# Reshaping a helical minibinder against ERCC-1

The surface covered by this binder lay on the DNA excision repair protein ERCC-1, where a short strand and its neighbouring helix and loops met a long helical stretch near the end of the chain. It offered leucine, valine and aromatic side chains, exposed backbone groups and several charged residues. The binder was an 89-residue protein of three helices, facing the target mainly with the first and third.

Target sequence: MGDGAVSTQRGNPVLKFVRNVPWEFGDVLPDYVLGQSTCALFLSLRYHNLHPDYIHGRLQSLGKSFALRVLLVQVDVKDPQQALKELAKMCILADCTLVLAWSSEEAGRYLETYKAYEQKPADLLMEKLEQDFVARARRLFDVLHEPFLKVPR

Starting binder sequence: SQEIKEKGFEYLMEMNEDLDEAEELIRQLRKAKREGDQEKIDEVYDQLGVTFNDLIQAIEDYIELMGGQIARDLLVAVIKIKTFLFQNR

Folding the sequences together gives this model.
Amino acid sequence: MGDGAVSTQRGNPVLKFVRNVPWEFGDVLPDYVLGQSTCALFLSLRYHNLHPDYIHGRLQSLGKSFALRVLLVQVDVKDPQQALKELAKMCILADCTLVLAWSSEEAGRYLETYKAYEQKPADLLMEKLEQDFVARARRLFDVLHEPFLKVPR
Amino acid sequence: SQEIKEKGFEYLMEMNEDLDEAEELIRQLRKAKREGDQEKIDEVYDQLGVTFNDLIQAIEDYIELMGGQIARDLLVAVIKIKTFLFQNR
């Protein structure tokens, strides 16, 4: 089982948060191998803004070498909207799954989730991710709405 | 100003309605896929497209008026859901 991270990920804080699955460094093409047919590339939006062609080259090199190819994007800039629209289009064209994380901890948890669901039906993984994404959006809305609940009528 | 707060609240109510609708449509999508009802699957995706476009517009309008990092994070989270669901159509 090719569970691993590419050696260029050695300095990424995300790895500190991958605790509940075994992994090791390896000489692999993607940034992370999450299963026999599943891999991930990691992209910080800060890095993307500095080097906008980088991820295009990585996706070209990766090709269709894995059945499920995840682009794990850490949202570490204040105005990510335009970059995310562009990355979403790129992922549609490359048949690559876009997953967003707002911190190194959240990114590590997604890597763990993909690995933990390696041996499970694909429908179960998709349902889990849908539930998590929706729950986060609902929590953010609730935080946004809270000050208006405290305004006297 | 009070007028700005009232307009912001209106956008929040639109967001809540659209988010509630999106959650319900996602449940319907899961059921339709399990039952293999392709006609229903197509219908729900069409409705989801409209609902997500409305939701995103309401969030963008709120950001233009009120700003704030939480609202920007919400926009990103909603785009993430839309992209994820439609990649699997």

Every structure and every effect on binding described here was predicted by computation, and none was measured. In each round, a script applied one or more mutations to the best binder so far, called the current lead.

## Round 1: Glu23Met

With Glu23Met, the binder was predicted to grip the target worse than the starting design did. In helix 1, Glu23 had rested against target Val134 and formed a salt bridge with target Arg138. Methionine kept the nonpolar contact but could not pair with the charge, which probably contributed to the decline, although contacts elsewhere also slipped.

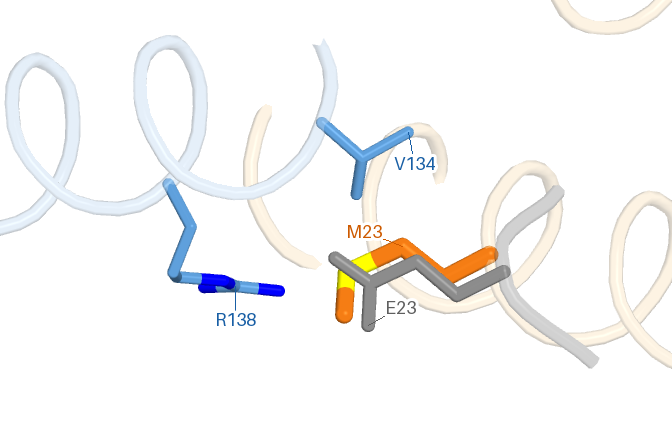
Glu23Met beside target Val134 and Arg138, with the old side chain in gray, the new one in orange and target residues in blue. Only one of the repeated predictions is pictured each time, with dashes for its possible hydrogen bonds; the description keeps to bonds found in a majority of the models.

## Round 2: Leu12Asp, Leu19Tyr, Ile26Val, Ile81Glu

Under Leu12Asp, Leu19Tyr, Ile26Val and Ile81Glu, predicted affinity moved sharply downward, and the complex could not be modelled reliably. Binder Leu12 had lain against target Phe141, Leu144, His145 and Phe148, and binder Ile81 against target Phe133 and Val134. Burying acids in such oily patches is usually costly, but no single mutation could be blamed.

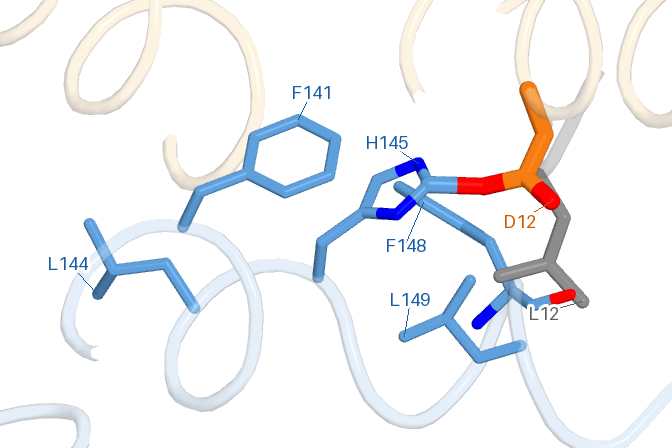
Leu12Asp with target Phe141, Leu144, His145, Phe148 and Leu149.

## Round 3: Arg72Lys

Computed against the current lead, Arg72Lys was negative for binding. Both arginine and lysine reached from helix 3 to form a salt bridge with target Asp79, so the contacts did not explain the difference.

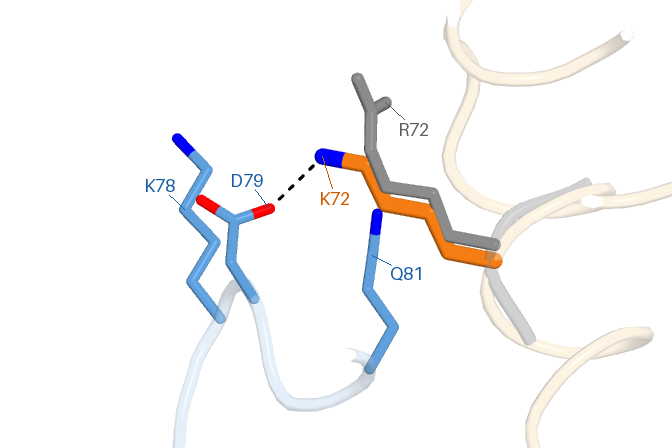
Arg72Lys near target Lys78, Asp79 and Gln81.

## Round 4: Leu12Met, Arg30Gln, Ala71Pro, Asp73Tyr

With Leu12Met, Arg30Gln, Ala71Pro and Asp73Tyr, the modelled grip was worse, and the binder docked differently. Its residue 12 moved from the patch around target Phe141 to target Leu129, Glu130 and Phe133, while its residue 30 lost salt bridges to target Glu127 and Glu130. Proline may also have strained helix 3, though the effects were not separated. The starting design remained the current lead.

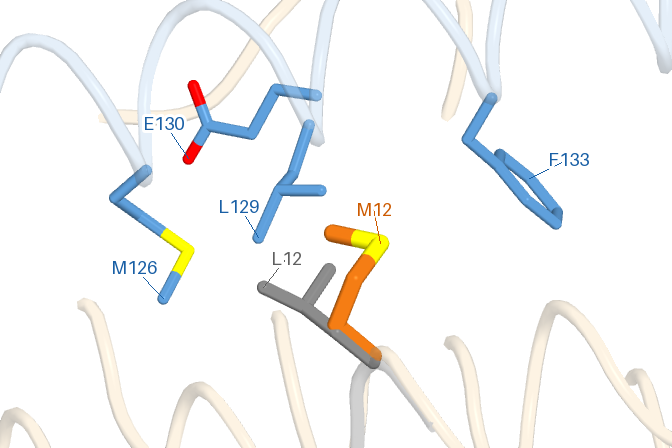
Leu12Met with target Met126, Leu129, Glu130 and Phe133, the old binder laid onto the new pose.

## Round 5: Lys80His

Under Lys80His, predicted affinity moved sharply upward. In helix 3, Lys80 had hydrogen-bonded to target Tyr110 and the backbone of target Leu100. Histidine bonded instead to the backbone of target Leu98 and to target Arg136, while nestling against target Val99, Leu100 and Phe133. It thus linked the target's strand to its long helix.

A compact, largely neutral side chain may suit this site beside an arginine better than a positively charged lysine. Binder Asp73 also gained a hydrogen bond to target Trp102, while binder Arg72 lost its salt bridge. This variant became the current lead.

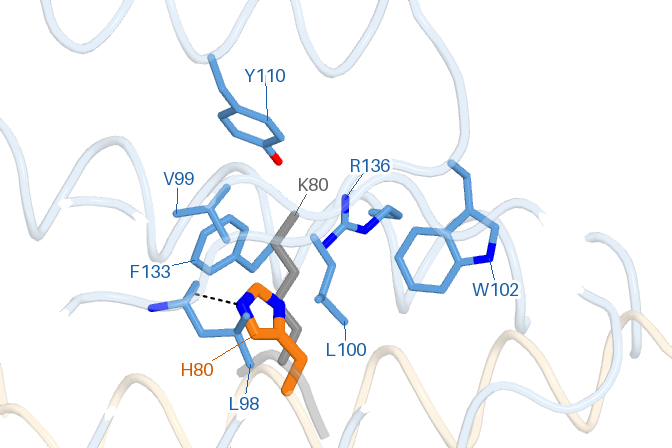
Lys80His among target Leu98, Val99, Leu100, Trp102, Tyr110, Phe133 and Arg136.

## Round 6: Phe9Tyr, Ala71Gly, His80Gln, Gln87Phe

The computed effect of Phe9Tyr, Ala71Gly, His80Gln and Gln87Phe was strongly negative for binding. Binder Tyr9 still met target Phe148, but Gly71 scarcely reached target Leu144, and Gln80 lacked histidine's hydrogen bonds. Binder Phe87 lay along target Asp95, Cys96 and Thr97 without glutamine's bond to the Cys96 backbone. Lost polar anchors and a helix loosened by glycine were both plausible causes.

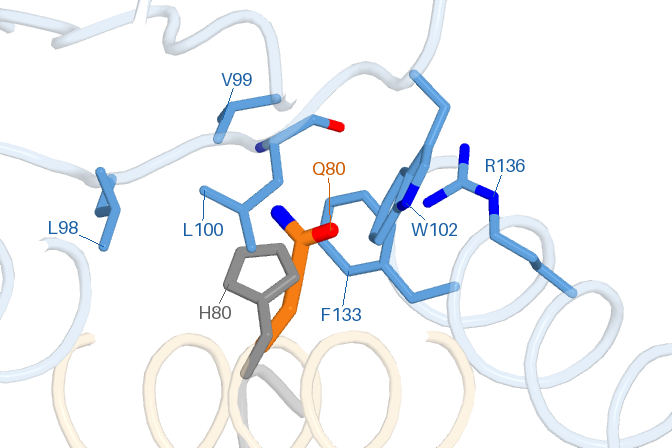
His80Gln with target Leu98, Val99, Leu100, Trp102, Phe133 and Arg136.

## Round 7: Asp20Leu, Gln69Trp, Ile81Val, Leu85Glu

With Asp20Leu, Gln69Trp, Ile81Val and Leu85Glu, the binder was expected to grip far worse, and its placement became uncertain. The mutations removed the acid paired with target Arg138 and the amide bonded to the backbone of target Lys78. They also put a glutamate where leucine had touched target Glu130, inviting repulsion. Any of these could have contributed.

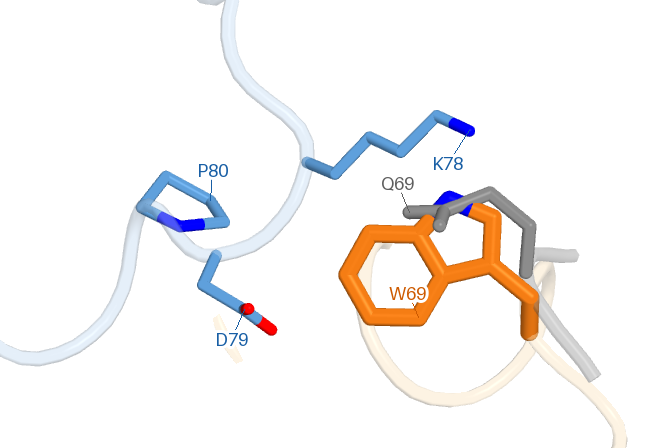
Gln69Trp near target Lys78, Asp79 and Pro80, the variant laid onto the earlier design's pose.

## Round 8: His80Gln

Under His80Gln alone, predicted affinity hardly moved. Glutamine stayed against target Val99, Leu100 and Phe133, exchanging histidine's hydrogen bonds for a bond to the Leu100 backbone. Salt bridges from binder Glu60 to target Lys85 and from binder Arg72 to target Asp79 appeared and may have compensated. This mutation by itself therefore did not account for round 6. The current lead kept His80.

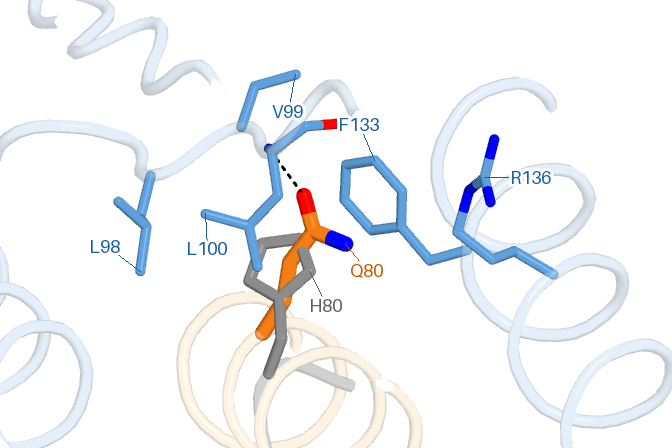
His80Gln beside target Leu98, Val99, Leu100, Phe133 and Arg136.

## Round 9: Leu12Ala

Computed against the current lead, Leu12Ala was flat for binding. Alanine gave up target Phe141, Leu144 and His145 and retained only Phe148, which binder Tyr62 now also touched. Leucine's bulk was apparently dispensable despite its broad contact, but the mutation was not adopted in this round.

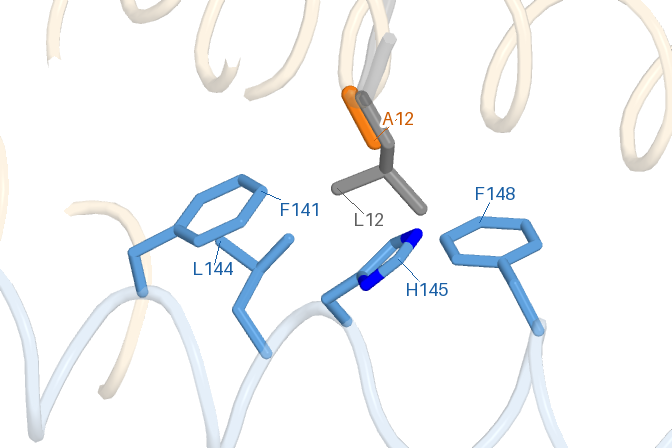
Leu12Ala facing target Phe141, Leu144, His145 and Phe148.

## Round 10: Glu23Tyr, Ile70Leu, Leu74Gln, Ala77Leu

With Glu23Tyr, Ile70Leu, Leu74Gln and Ala77Leu, the predicted grip was much worse, and no dependable complex emerged. Binder Leu74 had covered target Ala137, Leu140 and Phe141, an unlikely home for polar glutamine. Losing binder Glu23's salt bridge or crowding the interface with a larger residue 77 could also have mattered.

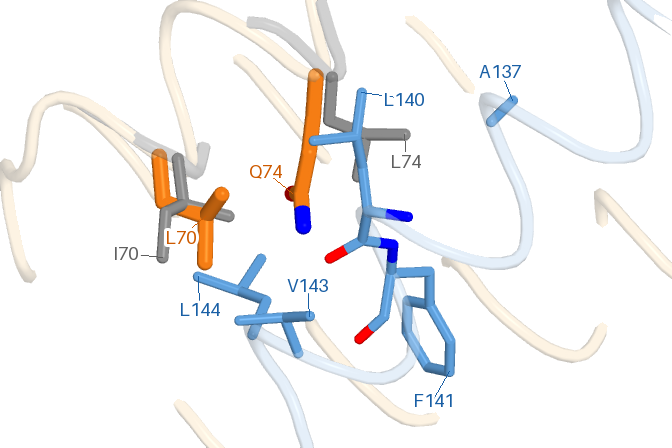
Leu74Gln and Ile70Leu with target Ala137, Leu140, Phe141, Val143 and Leu144, the variant laid onto the earlier design's pose.

## Round 11: Asn16Asp, Asp20Ser, Met66Glu, Ala77Leu

Under Asn16Asp, Asp20Ser, Met66Glu and Ala77Leu, modelled affinity fell steeply, again without a trustworthy docking. Binder Asn16 and Asp20 had both engaged target Arg138, and serine could not preserve the salt bridge. Binder Ala77 had only grazed target Trp102, Ala137 and Leu140, yet there may have been no room for leucine. That mutation was never tested alone.

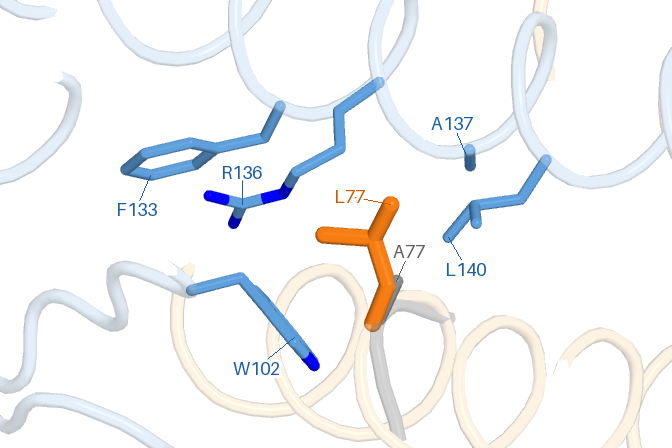
Ala77Leu among target Trp102, Phe133, Arg136, Ala137 and Leu140, the variant laid onto the earlier design's pose.

## Round 12: Leu12Ala, Asn16Lys, Val76Leu, Thr83Ile

The computed outcome of Leu12Ala, Asn16Lys, Val76Leu and Thr83Ile was positive for binding. Where binder Val76 had met only target Trp102, the longer leucine also reached target Pro80 and Leu84. Binder Lys16 stayed against target Phe141 but lost the hydrogen bond to target Arg138. Binder Ala12 behaved as before, and Ile83, like threonine, just brushed target Ala88.

Fuller nonpolar contact at position 76 was a reasonable explanation, though it was not isolated. All four mutations passed into the current lead.

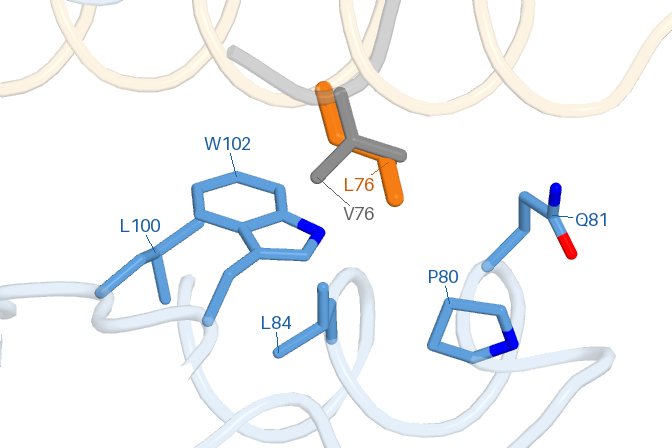
Val76Leu with target Pro80, Gln81, Leu84, Leu100 and Trp102.

## Round 13: Leu74Trp

With Leu74Trp, the binder was predicted to grip about the same. Tryptophan kept leucine's partners, reached target Leu144 and hydrogen-bonded to the backbone of target Ala137. Meanwhile binder Ile70 and Asp73 lost touch with target Leu140, perhaps cancelling the gain. Leu74 stayed.

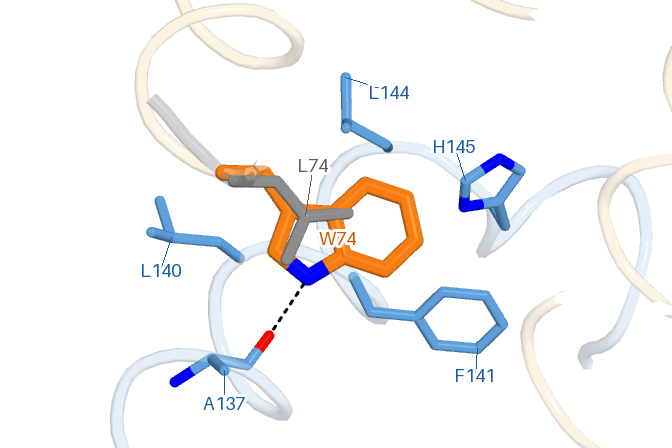
Leu74Trp against target Ala137, Leu140, Phe141, Leu144 and His145.

## Round 14: Phe9Thr, Asp20Gly, Phe84Ala, Leu85Phe

Under Phe9Thr, Asp20Gly, Phe84Ala and Leu85Phe, expected affinity moved far downward. Binder Phe84 had filled a site lined by target Thr97, Met126, Leu129, Glu130 and Phe133, of which alanine reached only Phe133. Binder Gly20 lost the salt bridge to target Arg138, while positions 9 and 85 kept their partners. The vacated site and missing charge were the likeliest causes, along with salt bridges lost by binder Arg30 and Arg34.

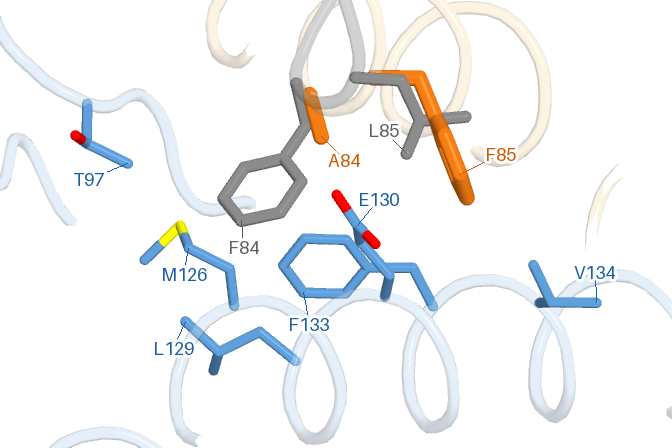
Phe84Ala and Leu85Phe with target Thr97, Met126, Leu129, Glu130, Phe133 and Val134.

## Round 15: Ala12Val

Computed against the current lead, Ala12Val left binding essentially flat. Valine recovered contact with target Phe141 and His145, but as in round 9, size at this position seemed to matter little. Ala12 was retained.

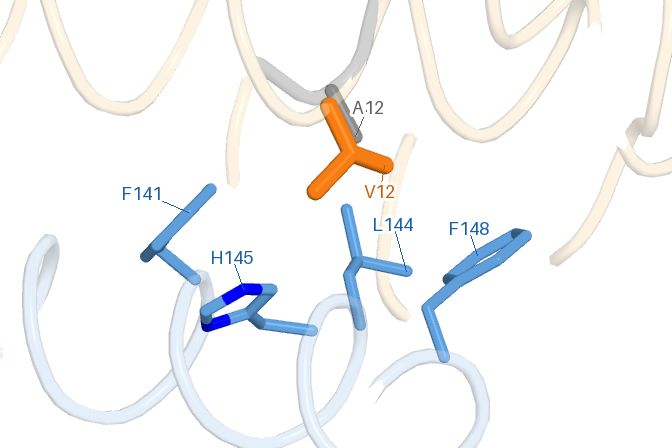
Ala12Val near target Phe141, Leu144, His145 and Phe148.

## Round 16: Asp73Ile

With Asp73Ile, the modelled grip was about the same. Isoleucine still lay against target Trp102 and Leu140 but could not hydrogen-bond to the tryptophan. Either that bond contributed little or nonpolar contact made up for it. The current lead was unchanged.

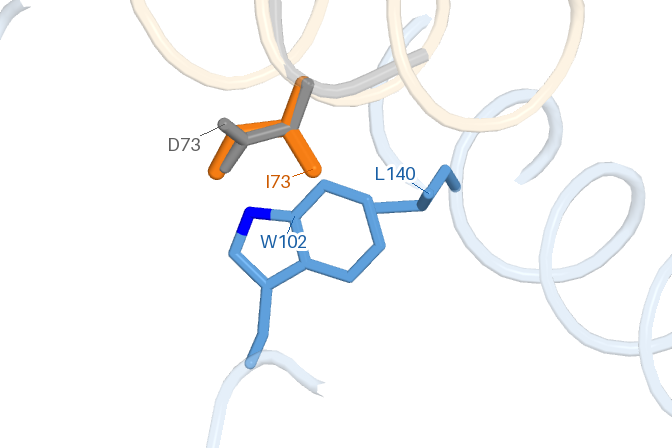
Asp73Ile beside target Trp102 and Leu140.

## Round 17: His80Gln

Under His80Gln, now applied to the lead from round 12, predicted affinity moved sharply downward. Glutamine again replaced the hydrogen bonds to target Leu98 and Arg136 with a bond to the target Leu100 backbone, but the extra salt bridges of round 8 did not appear. Binder Ile26 and Arg30 also lost contacts, as they had without penalty in round 15. The contacts thus explained the drop only partly, and tolerance of glutamine seemed to depend on the rest of the binder. His80 stayed.

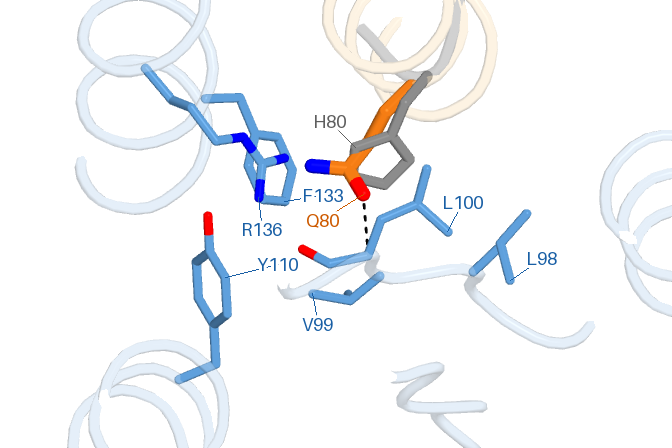
His80Gln among target Leu98, Val99, Leu100, Tyr110, Phe133 and Arg136.

## The final design

The best design was the lead from round 12, carrying Leu12Ala, Asn16Lys, Val76Leu, Lys80His and Thr83Ile. It was predicted to bind far better than the start, with a confidently modelled interface.

Final binder sequence: SQEIKEKGFEYAMEMKEDLDEAEELIRQLRKAKREGDQEKIDEVYDQLGVTFNDLIQAIEDYIELMGGQIARDLLLAVIHIKIFLFQNR

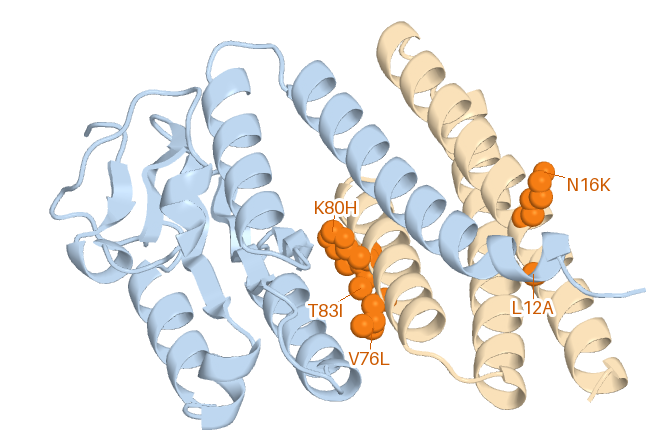
The final complex, with the target in pale blue, the binder in pale orange and side chains that differ from the start as orange spheres.

## What this target wanted from a binder

The predictions favored histidine at binder position 80, bonding to both the target's strand and its Arg136. This was the clearest single gain, and glutamine was an unreliable substitute. Around it, the favored designs presented a nonpolar face on helix 3: Ile70, Leu74 and Ile81 along the target's long helix, a large Phe84 beside target Phe133, and Leu76 reaching toward target Pro80 and Leu84. Support for these came mostly from grouped mutations, as did the case for a small residue at 77 and a backbone-bonding Gln87.

On helix 1, the predictions favored acids at 20 and 23 facing target Arg138, nonpolar Met15 and Leu19 over target Phe141, and arginines at 30 and 34 facing target Asp123, Glu127 and Glu130. Binder position 12 accepted alanine, valine or leucine, while isoleucine at 73 and tryptophan at 74 made little predicted difference. The computed outcomes argued against removing the acids near target Arg138 or swapping binder Arg72 for lysine and, less directly, against placing charged or polar groups in the oily patches, shrinking binder Phe84, or putting glycine or proline in the contacting helices.